Designing an antibody Fv against a DUF1677 family protein

Target, a DUF1677 family protein from Mesangiospermae (possibly a single domain): MEDTQVVECRCCGMWEECTMDYIKRVKDQFGGVWVCGLCAEAIKDEQLRLGVEREAAMLVHAKFREIASVDPTIRIAQSLLQLLKKMISSSNANS

Starting antibody Fv: VH: EVQLVQSGAEVKKPGASVKVSCKASGYDDDSPSSHWVRQAPGQGLEWMGRINLDYGYTNYAQKFQGRVTMTRDTSISTAYMELSRLRSDDTAVYYCARPGLVYWGQGTLVTVSS VL: QSVLTQPPSVSEAPRQRVTISCSGSSSKIASYNIHWYQQLPGKAPKLLIYYNNKRLAGVSDRFSGSKSGTSASLAISGLQSEDEADYYCAASDGGGSYYVFGGGTKLTVL

Predicted complex (target, then binder):
Amino acid sequence: MEDTQVVECRCCGMWEECTMDYIKRVKDQFGGVWVCGLCAEAIKDEQLRLGVEREAAMLVHAKFREIASVDPTIRIAQSLLQLLKKMISSSNANS
Amino acid sequence: EVQLVQSGAEVKKPGASVKVSCKASGYDDDSPSSHWVRQAPGQGLEWMGRINLDYGYTNYAQKFQGRVTMTRDTSISTAYMELSRLRSDDTAVYYCARPGLVYWGQGTLVTVSS
Amino acid sequence: QSVLTQPPSVSEAPRQRVTISCSGSSSKIASYNIHWYQQLPGKAPKLLIYYNNKRLAGVSDRFSGSKSGTSASLAISGLQSEDEADYYCAASDGGGSYYVFGGGTKLTVL
């Protein structure tokens, strides 16, 4: 019997009951935060496709959850523009 | 295990405000949202809203829009819910929960009477 | 007036099986995640079943959840007197940003 805890994905907001060992392994990969398996794969894909830092890819995914939870007509353009500016700046610094 | 400890019972007059706190112990990095649910005496559960602990974004049930404010202080692992312009039908036990509606505080009785 | 409709009460004999239903007023339940809570008198709600049919660790396997199309159900087998409680379904969106509760069901074990 393994110790478990319920954790919430920092990016998409789904939550699941996981073993403490699995939680620790995911946190070690993602800068101290837990993300679900689907978001973890999406983040890795964004890193490869866009050449951005993992943190920037995680921020893009996390922002989509919060954008959907706020009035989208007013907040989406501002949030997407700010995220795109941050991703471009991070990519240029790394290139 | 995550434990959520809420502030004590309060008695308020109509028109006043109340602010309930909810302090988490255990790891809180895995719970970016805190939720609030209330239950009037003899009634069912009613979701009030949530706050994202990382960014401070909030979602409120329409019924409470304009009267409820949810805040947090991540340095002490504490979330807050403030309800203003209280009326007698706001008398209820107020619960915090996180992540999602999984781990619950003990509840805070708020009584609104003239 | 709840978006989610539950019977106000159900009763069944000890050791028998009972089912508590949860249905949406607009048949939108198919797009929501359903969770089930037990509330003993004077206590905070306790999560039993999450994401339709997943049982939280420590919850007896006498409790099970299911969802089909327009409704969800909590089943309790081998009824015991300590199962007497109020039971709530809750629906959440995919991002966990909004929740709504059913009206609750009082279970009596006769």
């Amino acid at each position: 019997m393994e110790d478990t805890q319920v954790v919430e994905c920092r990016c998409c907001g789904m939550w699941e009951e996981c073993t403490m060992d699995y939680i620790k392994r995911v946190k070690d990969q993602f800068g101290g935060v837990w993300v679900c398996g689907l978001c973890a794969e999406a983040i890795k894909d964004e890193q490869l496709r866009l050449g951005v830092e993992r943190e920037a890819a995680m921020l893009v995914h996390a922002k989509f959850r919060e954008i959907a939870s706020v009035d989208p007509t007013i907040r989406i353009a501002q949030s997407l523009l700010q995220l795109l500016k941050k991703m471009i700046s991070s990519s240029n610094a790394n290139s | 295990e995550v434990q959520l400890v809420q502030s004590g019972a309060e008695v308020k007059k109509p028109g006043a405000s109340v602010k309930v706190s909810c302090k988490a112990s255990g790891y809180d990095d895995d719970s970016p949202s805190s939720h609030w649910v209330r239950q009037a005496p003899g009634q069912g559960l009613e979701w009030m809203g949530r706050i994202n602990l990382d960014y401070g974004y909030t979602n409120y049930a329409q019924k409470f829009q304009g009267r409820v404010t949810m805040t947090r202080d991540t340095s002490i692992s504490t979330a807050y819910m403030e309800l203003s312009r209280l009326r007698s039908d706001d008398t209820a036990v107020y619960y915090c929960a996180r992540p999602g509606l999984v781990y619950w505080g003990q509840g805070t009785l708020v009584t609104v009477s003239s | 007036q709840s978006v989610l409709t539950q019977p106000p009460s159900v009763s069944e004999a000890p050791r028998q099986r009972v089912t508590i239903s949860c249905s949406g007023s607009s048949s939108k339940i198919a797009s929501y995640n359903i969770h089930w809570y037990q509330q003993l008198p004077g206590k905070a709600p306790k999560l039993l079943i999450y994401y339709n049919n997943k049982r939280l660790a420590g919850v007896s396997d006498r409790f099970s959840g299911s969802k089909s199309g327009t409704s969800a159900s909590l089943a309790i087998s081998g009824l015991q007197s300590e199962d007497e409680a109020d039971y709530y379904c809750a629906a959440s969106d995919g991002g966990g940003s909004y929740y709504v509760f059913g009206g609750g069901t009082k279970l009596t074990v006769l």

The site combines strands carrying Val6, Glu8 and Trp15, a loop carrying Arg10, and a helical stretch from Leu59 to Val70. Antibody residues are marked VH or VL and numbered sequentially along each chain; unmarked residues belong to the target. All structures and outcomes here are computed predictions, untested by experiment. Each design is made from, and compared with, the best so far, called the working design.

Design 1. VH Asp30 grazes Arg10, VH Arg50 forms a salt bridge with Glu66 near Arg65, and VH Pro99 rests on Val6. What follows from VH Asp30 to Ile, VH Arg50 to His and VH Pro99 to Arg? Result: The design ranks far worse and is dropped. No reliable binding arrangement is predicted. Losing the salt bridge or placing a charge beside nonpolar Val6 could be responsible.

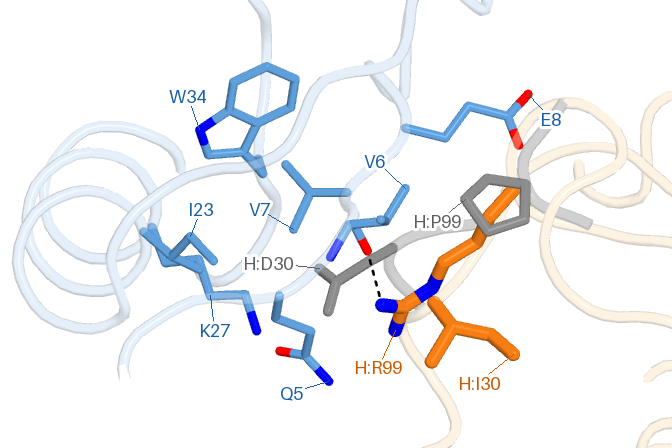
VH Pro99 to Arg and VH Asp30 to Ile with Val6, Glu8 and Lys27; old side chains are gray, new ones orange and target residues blue. Only one of the repeated predictions is pictured each time, with dashes for its possible hydrogen bonds; the description keeps to bonds found in a majority of the models.

Design 2. VH Tyr57, in CDR-H2, hydrogen bonds to Lys63 and lies against Glu66. What does VH Tyr57 to Thr do? Result: It ranks better and becomes the working design. Threonine keeps touching Glu66 and now hydrogen bonds to it, suggesting that a hydroxyl on a short side chain suits this carboxylate. VH Arg50 gains a bond to Ser69, while VH Tyr103 loses one to the Val6 backbone.

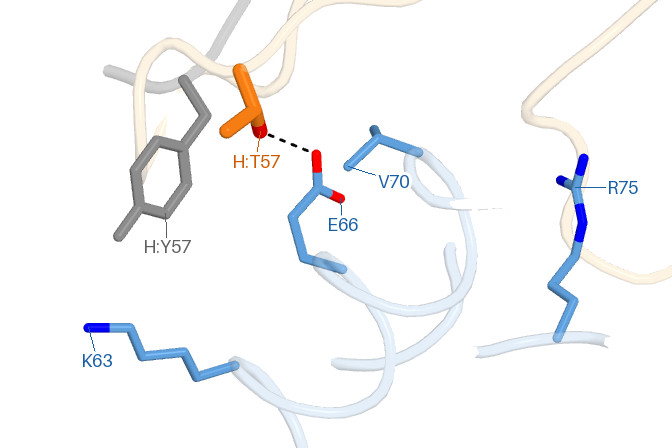
VH Tyr57 to Thr with Lys63, Glu66 and Val70.

Design 3. VH Thr57 bonds to Glu66, and VH Gly100, in CDR-H3, brushes Glu8 and Trp15. How do VH Thr57 to Tyr and VH Gly100 to Pro fare? Result: The pair ranks worse and is discarded. Proline contacts Val6 and Trp15, but the antibody shifts, and the bonds from VH position 57 to Glu66 and from VH Ser33 to Glu8 disappear. Design 2 suggests that restoring tyrosine explains at least part of the loss.

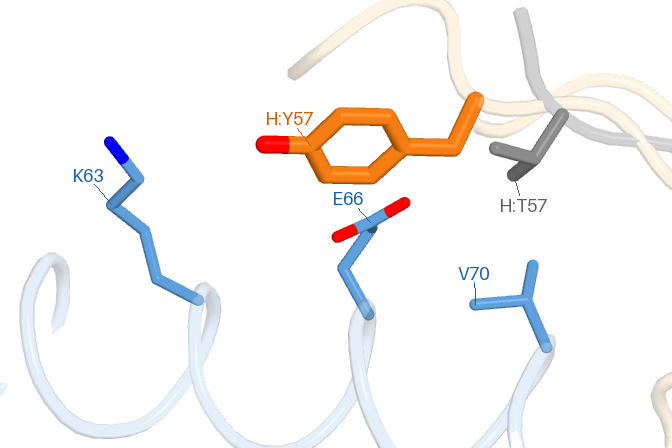
VH Thr57 to Tyr with Lys63, Glu66 and Val70.

Design 4. VH Asp30 now pairs with Lys27, while VH Gly100 skims Glu8 and Trp15. What comes of VH Asp30 to Ser and VH Gly100 to Asn? Result: The ranking is about level, so neither is kept. Serine touches Val33 and bonds to Arg10 through its backbone, asparagine meets Trp15, and Glu8 gains hydrogen bonds. These gains may simply offset the lost salt bridge.

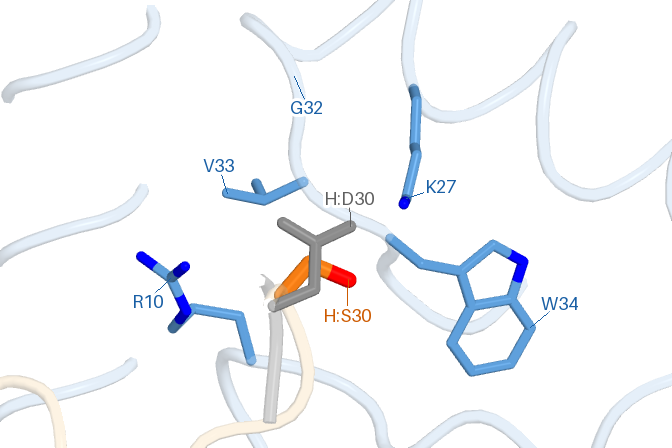
VH Asp30 to Ser with Arg10, Lys27 and Val33.

Design 5. VH Arg50 bridges to Glu66 and hydrogen bonds to Ser69; VL Leu56 lightly touches Val6 and Glu17. What about VH Arg50 to Tyr with VL Leu56 to Gly? Result: This ranks far worse and is set aside. Tyrosine only grazes Arg65, glycine only grazes Glu17, and the antibody moves, with VH Thr57 leaving Glu66. Removing the positive partner of Glu66 is the likelier cause, though it is not tested alone.

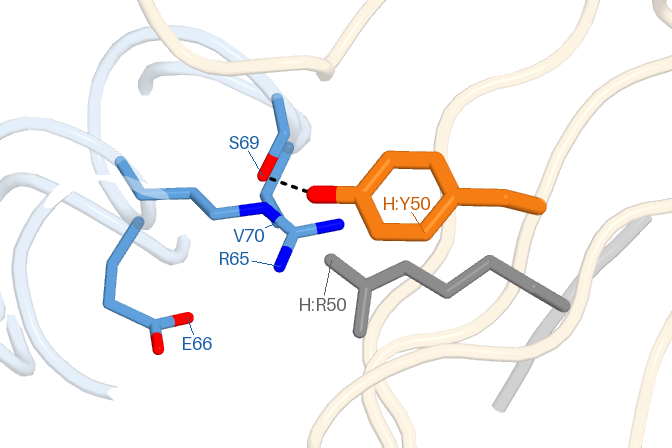
VH Arg50 to Tyr with Arg65, Glu66 and Ser69.

Design 6. VH Asp29 brushes Arg10, VH Pro99 lies against Val6 and Glu8, and VL Gly96 has no consistent partner. What happens with VH Asp29 to Gln, VH Pro99 to Val and VL Gly96 to Asn? Result: The design ranks better, and all three carry forward. Branched, nonpolar valine extends the contact to Val7. Asparagine bonds to the Gly13 backbone and meets Trp15, while glutamine still just brushes Arg10. Fuller coverage of the strands plausibly helps, but no single mutation can take the credit.

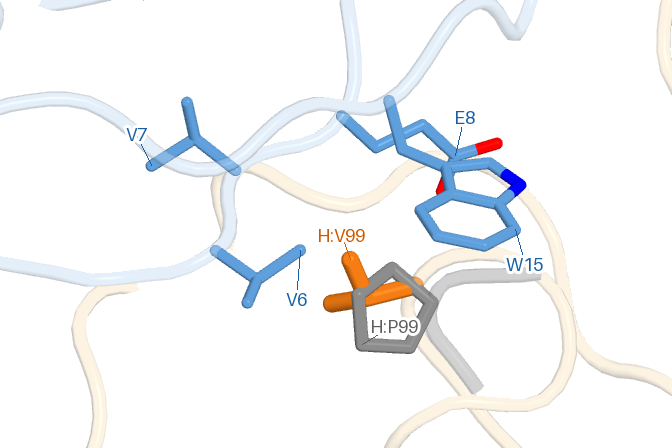
VH Pro99 to Val with Val6, Val7, Glu8 and Trp15.

Design 7. VH Tyr55 covers Lys63 and Glu66, VH Gly100 skims Glu8 and Trp15, and the VL Ala57 backbone bonds to Glu17. What is the effect of VH Tyr55 to Leu, VH Gly100 to Trp and VL Ala57 to Gly? Result: They rank far worse and are dropped. The antibody docks differently, with leucine at Thr4 and Glu17, and tryptophan against Met14 and Cys36 to Leu38. The large indole may not fit where glycine sat.

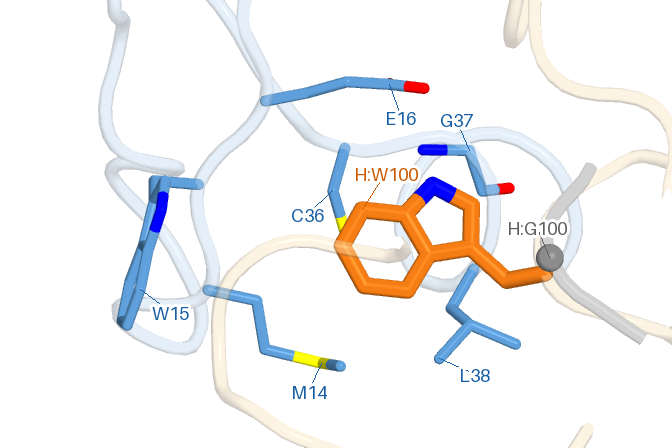
VH Gly100 to Trp with Met14, Cys36 and Leu38, the old binder overlaid on the new pose.

Design 8. VH Val99 spans Val6 to Glu8, VH Gly100 brushes Glu8 and Trp15, and VL Tyr99 hydrogen bonds to Trp15. How do VH Val99 to Tyr, VH Gly100 to Tyr and VL Tyr99 to Phe compare? Result: The ranking is far worse, and none is kept. VH Tyr99 loses Glu8, although VH Tyr100 reaches Glu8 and Trp15. Without a hydroxyl, VL Phe99 loses its hold on Trp15. That loss or crowding by the adjacent rings could explain the fall.

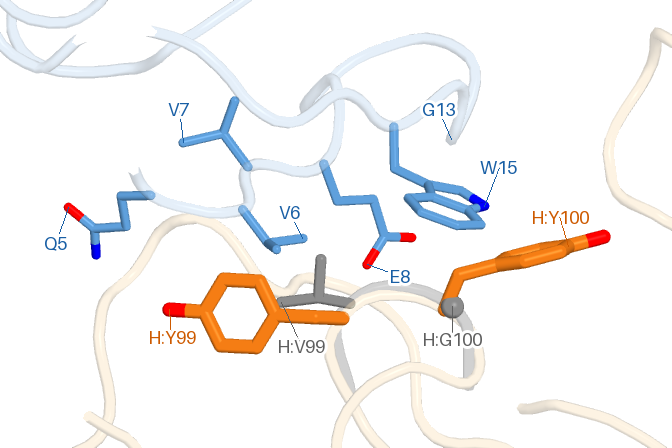
VH Val99 to Tyr and VH Gly100 to Tyr with Val6, Glu8 and Trp15.

Design 9. The framework residue VL Tyr50 lies against Trp15. What does VL Tyr50 to Asn change? Result: It ranks worse, so tyrosine stays. Asparagine still touches Trp15 and adds a bond to its backbone, but VL Asn96 slips off Trp15. A small amide probably covers the indole less well than an aromatic ring does.

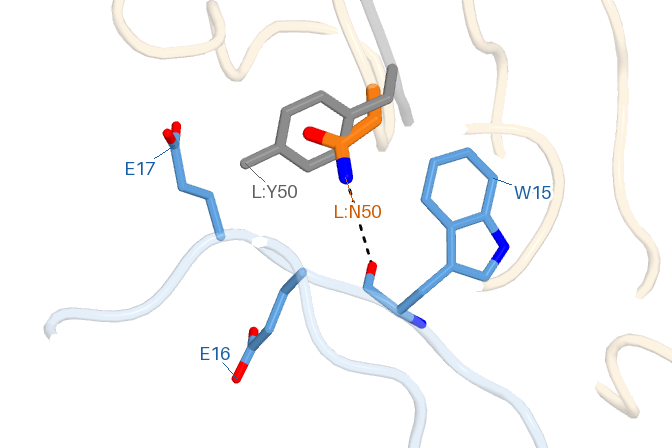
VL Tyr50 to Asn with Trp15, Glu16 and Glu17.

Design 10. VH Asn52 hydrogen bonds to Glu66, and VL His35 touches Trp15. Where do VH Asn52 to Tyr and VL His35 to Leu lead? Result: The pair ranks far worse and is discarded. Leucine keeps the Trp15 contact, but tyrosine finds no lasting partner, and the VH Arg50 salt bridge to Glu66 disappears. Disruption of the polar cluster around Glu66 is the likely reason.

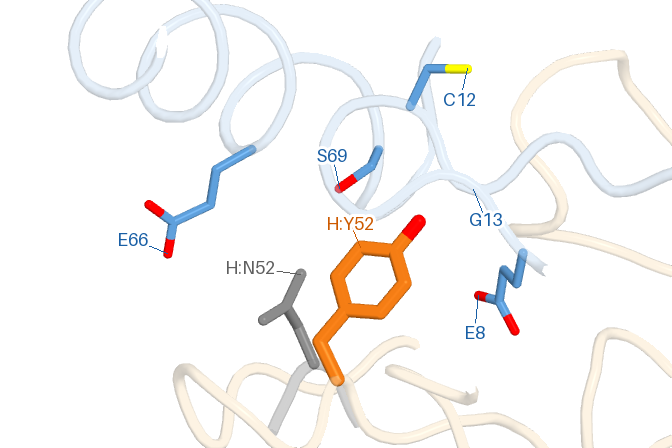
VH Asn52 to Tyr with Glu8, Glu66 and Ser69.

Design 11. VH Thr57 both touches and hydrogen bonds to Glu66. What happens with VH Thr57 to Asn? Result: This single mutation ranks far worse, and threonine remains. Asparagine touches Glu66 without bonding to it, as tyrosine did. Polarity alone seems insufficient; the placement of threonine's hydroxyl probably matters.

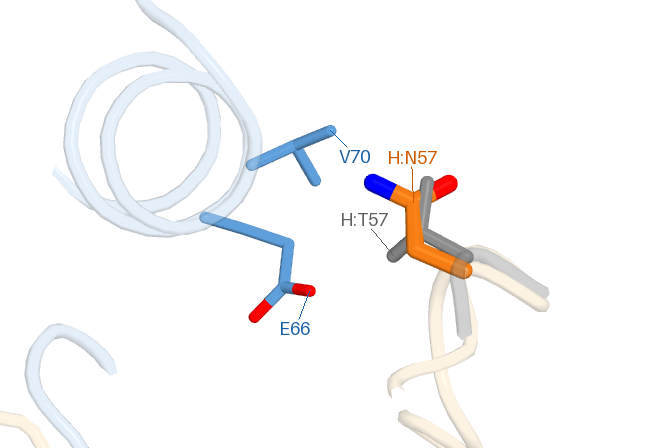
VH Thr57 to Asn with Glu66 and Val70.

Design 12. VH Ser31 bonds to Glu8, VH Thr57 bonds to Glu66, and VL Gly95 grazes Cys12 and Gly13. What follows from VH Ser31 to Arg, VH Thr57 to Tyr and VL Gly95 to Ala? Result: The design ranks far worse and is dropped. Arginine merely brushes Arg10, tyrosine touches Glu66 without bonding, and alanine makes only light contacts. Losing hydroxyl bonds to both glutamates is a plausible cause.

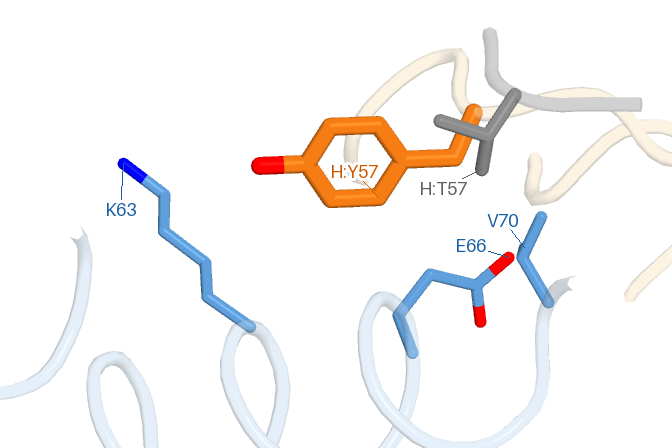
VH Thr57 to Tyr with Lys63, Glu66 and Val70.

Design 13. VH Asp28 skims Lys27, VH Ser31 bonds to Glu8, and VL Tyr50 lies against Trp15. What about VH Asp28 to Asn, VH Ser31 to Arg and VL Tyr50 to Lys? Result: They rank worse and are not kept. Asparagine has no regular partner, arginine trades Glu8 for contact with Arg10 and a salt bridge to Glu66, and lysine stays against Trp15. The new bridge may not repay the lost Glu8 bond and the missing ring.

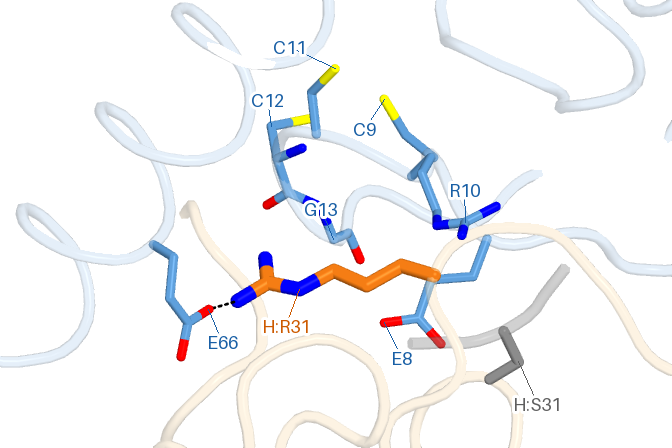
VH Ser31 to Arg with Glu8, Arg10 and Glu66.

Design 14. VH Tyr103, in CDR-H3, currently only brushes Gln5 and Val6. How does VH Tyr103 to Ile fare? Result: It ranks about the same, and the working design stands. Isoleucine makes no sustained contact, while VL Tyr50 and VL Asn96 gain hydrogen bonds elsewhere. This edge position appears to contribute little here.

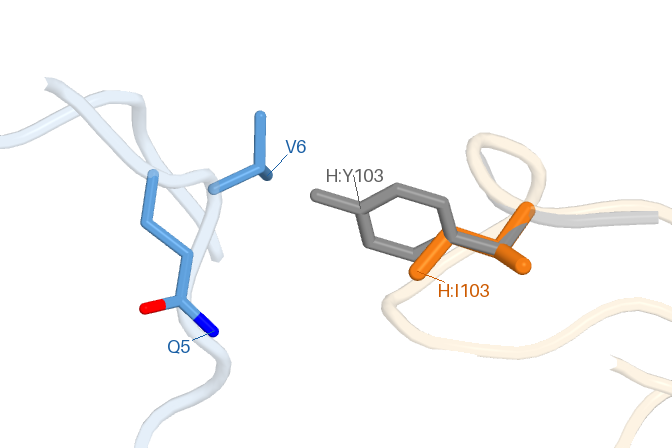
VH Tyr103 to Ile with Gln5 and Val6.

Design 15. VH Tyr55 covers Lys63 and Glu66, and VH Asn59 bonds to the Ser69 backbone. What comes of VH Tyr55 to Phe and VH Asn59 to Val? Result: The pair ranks better and enters the working design. Phenylalanine adds contacts with Leu59 and Ala62, and valine meets Val70. Although the bonds to Ser69 are lost, nonpolar side chains seem to suit these nonpolar helical patches. The two contributions cannot be separated.

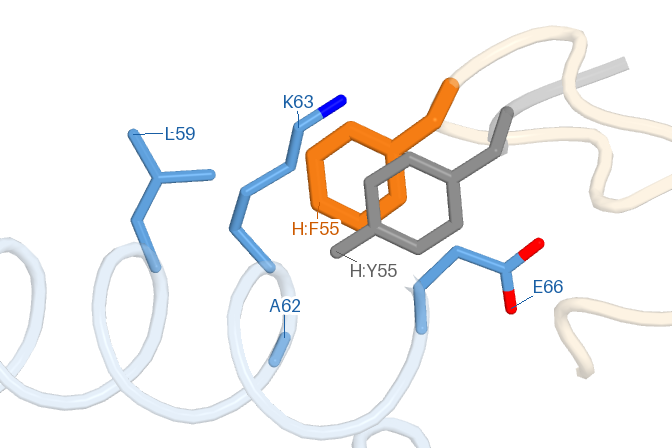
VH Tyr55 to Phe with Leu59, Ala62, Lys63 and Glu66.

Design 16. VH Gly100 skims Glu8 and Trp15, VL Tyr51 touches Trp15 and bonds to its backbone, and VL Gly95 grazes Cys12 and Gly13. What do VH Gly100 to Glu, VL Tyr51 to Asp and VL Gly95 to Ser do? Result: The ranking is worse, so all are discarded. Glutamate presses against Trp15 and the similarly charged Glu8, aspartate scarcely reaches Trp15, and serine meets Ser69. Charge repulsion and reduced cover for Trp15 probably both contribute.

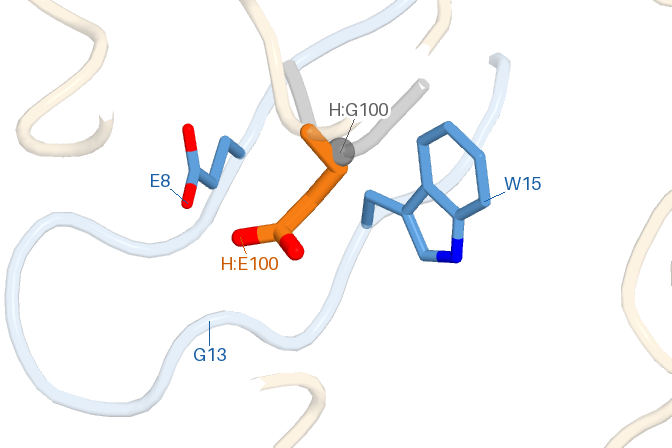
VH Gly100 to Glu with Glu8, Gly13 and Trp15.

Design 17. VH Gln29 brushes Lys27 and Trp34, while VH Pro32 rests on Glu8 and Arg10. What happens with VH Gln29 to Asp and VH Pro32 to Lys? Result: The ranking is essentially unchanged, and neither is adopted. Aspartate's backbone bonds to Arg10, and lysine runs along Arg10 to Gly13 and bridges to Glu66. Losing the VH Ser33 side-chain bond to Glu8 and the VH Val99 contact with Trp15 may cancel these gains.

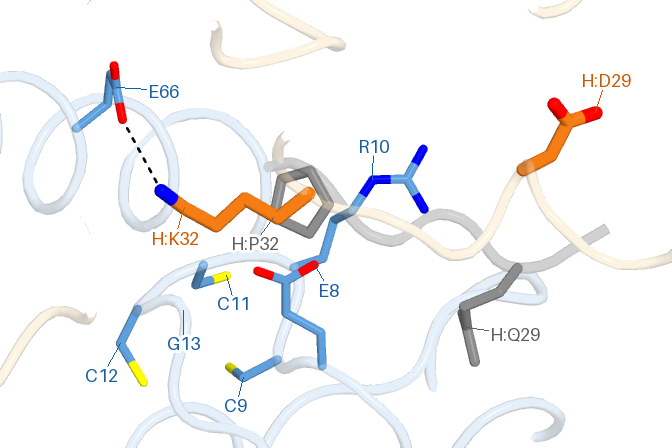
VH Pro32 to Lys and VH Gln29 to Asp with Glu8, Arg10 and Glu66.

Design 15 is the best overall. It ranks far better than the start and has a confidently predicted interface. It carries VH Gln29, VH Phe55, VH Thr57, VH Val59, VH Val99 and VL Asn96.

Final sequence: VH: EVQLVQSGAEVKKPGASVKVSCKASGYDQDSPSSHWVRQAPGQGLEWMGRINLDFGTTVYAQKFQGRVTMTRDTSISTAYMELSRLRSDDTAVYYCARVGLVYWGQGTLVTVSS VL: QSVLTQPPSVSEAPRQRVTISCSGSSSKIASYNIHWYQQLPGKAPKLLIYYNNKRLAGVSDRFSGSKSGTSASLAISGLQSEDEADYYCAASDGGNSYYVFGGGTKLTVL

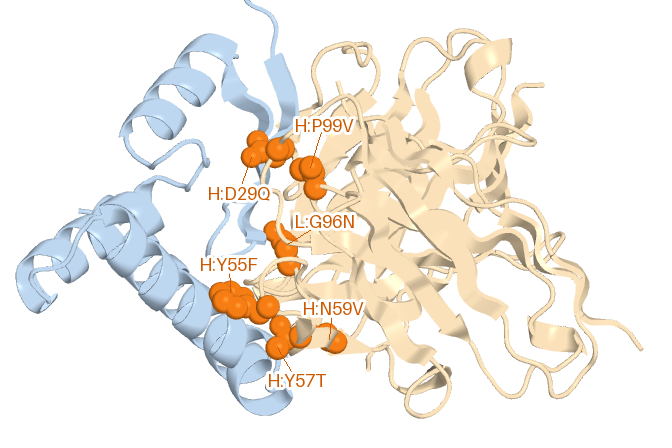
The final complex, with the target pale blue, the binder pale orange and side chains that differ from the start as orange spheres.

On the helix, the predictions favor a polar cluster around Glu66: a positive charge at VH Arg50, an amide at VH Asn52 and, most directly tested, a short hydroxyl-bearing side chain at VH Thr57. Beside it they favor nonpolar cover, with VH Phe55 over Leu59 and Ala62 and VH Val59 against Val70.

On the strands, they favor compact VH Val99 along Val6 to Glu8, and the hydroxyls of VH Ser31 and VH Ser33 toward Glu8. Trp15 appears to want aromatic neighbors: VL Tyr50, the only one tested alone, plus VL Tyr51 and VL Tyr99. VL Asn96 adds a bond to the Gly13 backbone. Salt bridges from VH Asp54 to Arg10 and VL Asp93 to Arg75 are also modelled, though neither position was varied.

The predictions argue against breaking the Glu66 cluster or stripping rings from around Trp15. They also caution against large or acidic side chains at VH position 100, although these appeared only alongside other mutations. A new hydrogen bond or salt bridge is no assurance of stronger predicted binding when existing contacts are given up for it.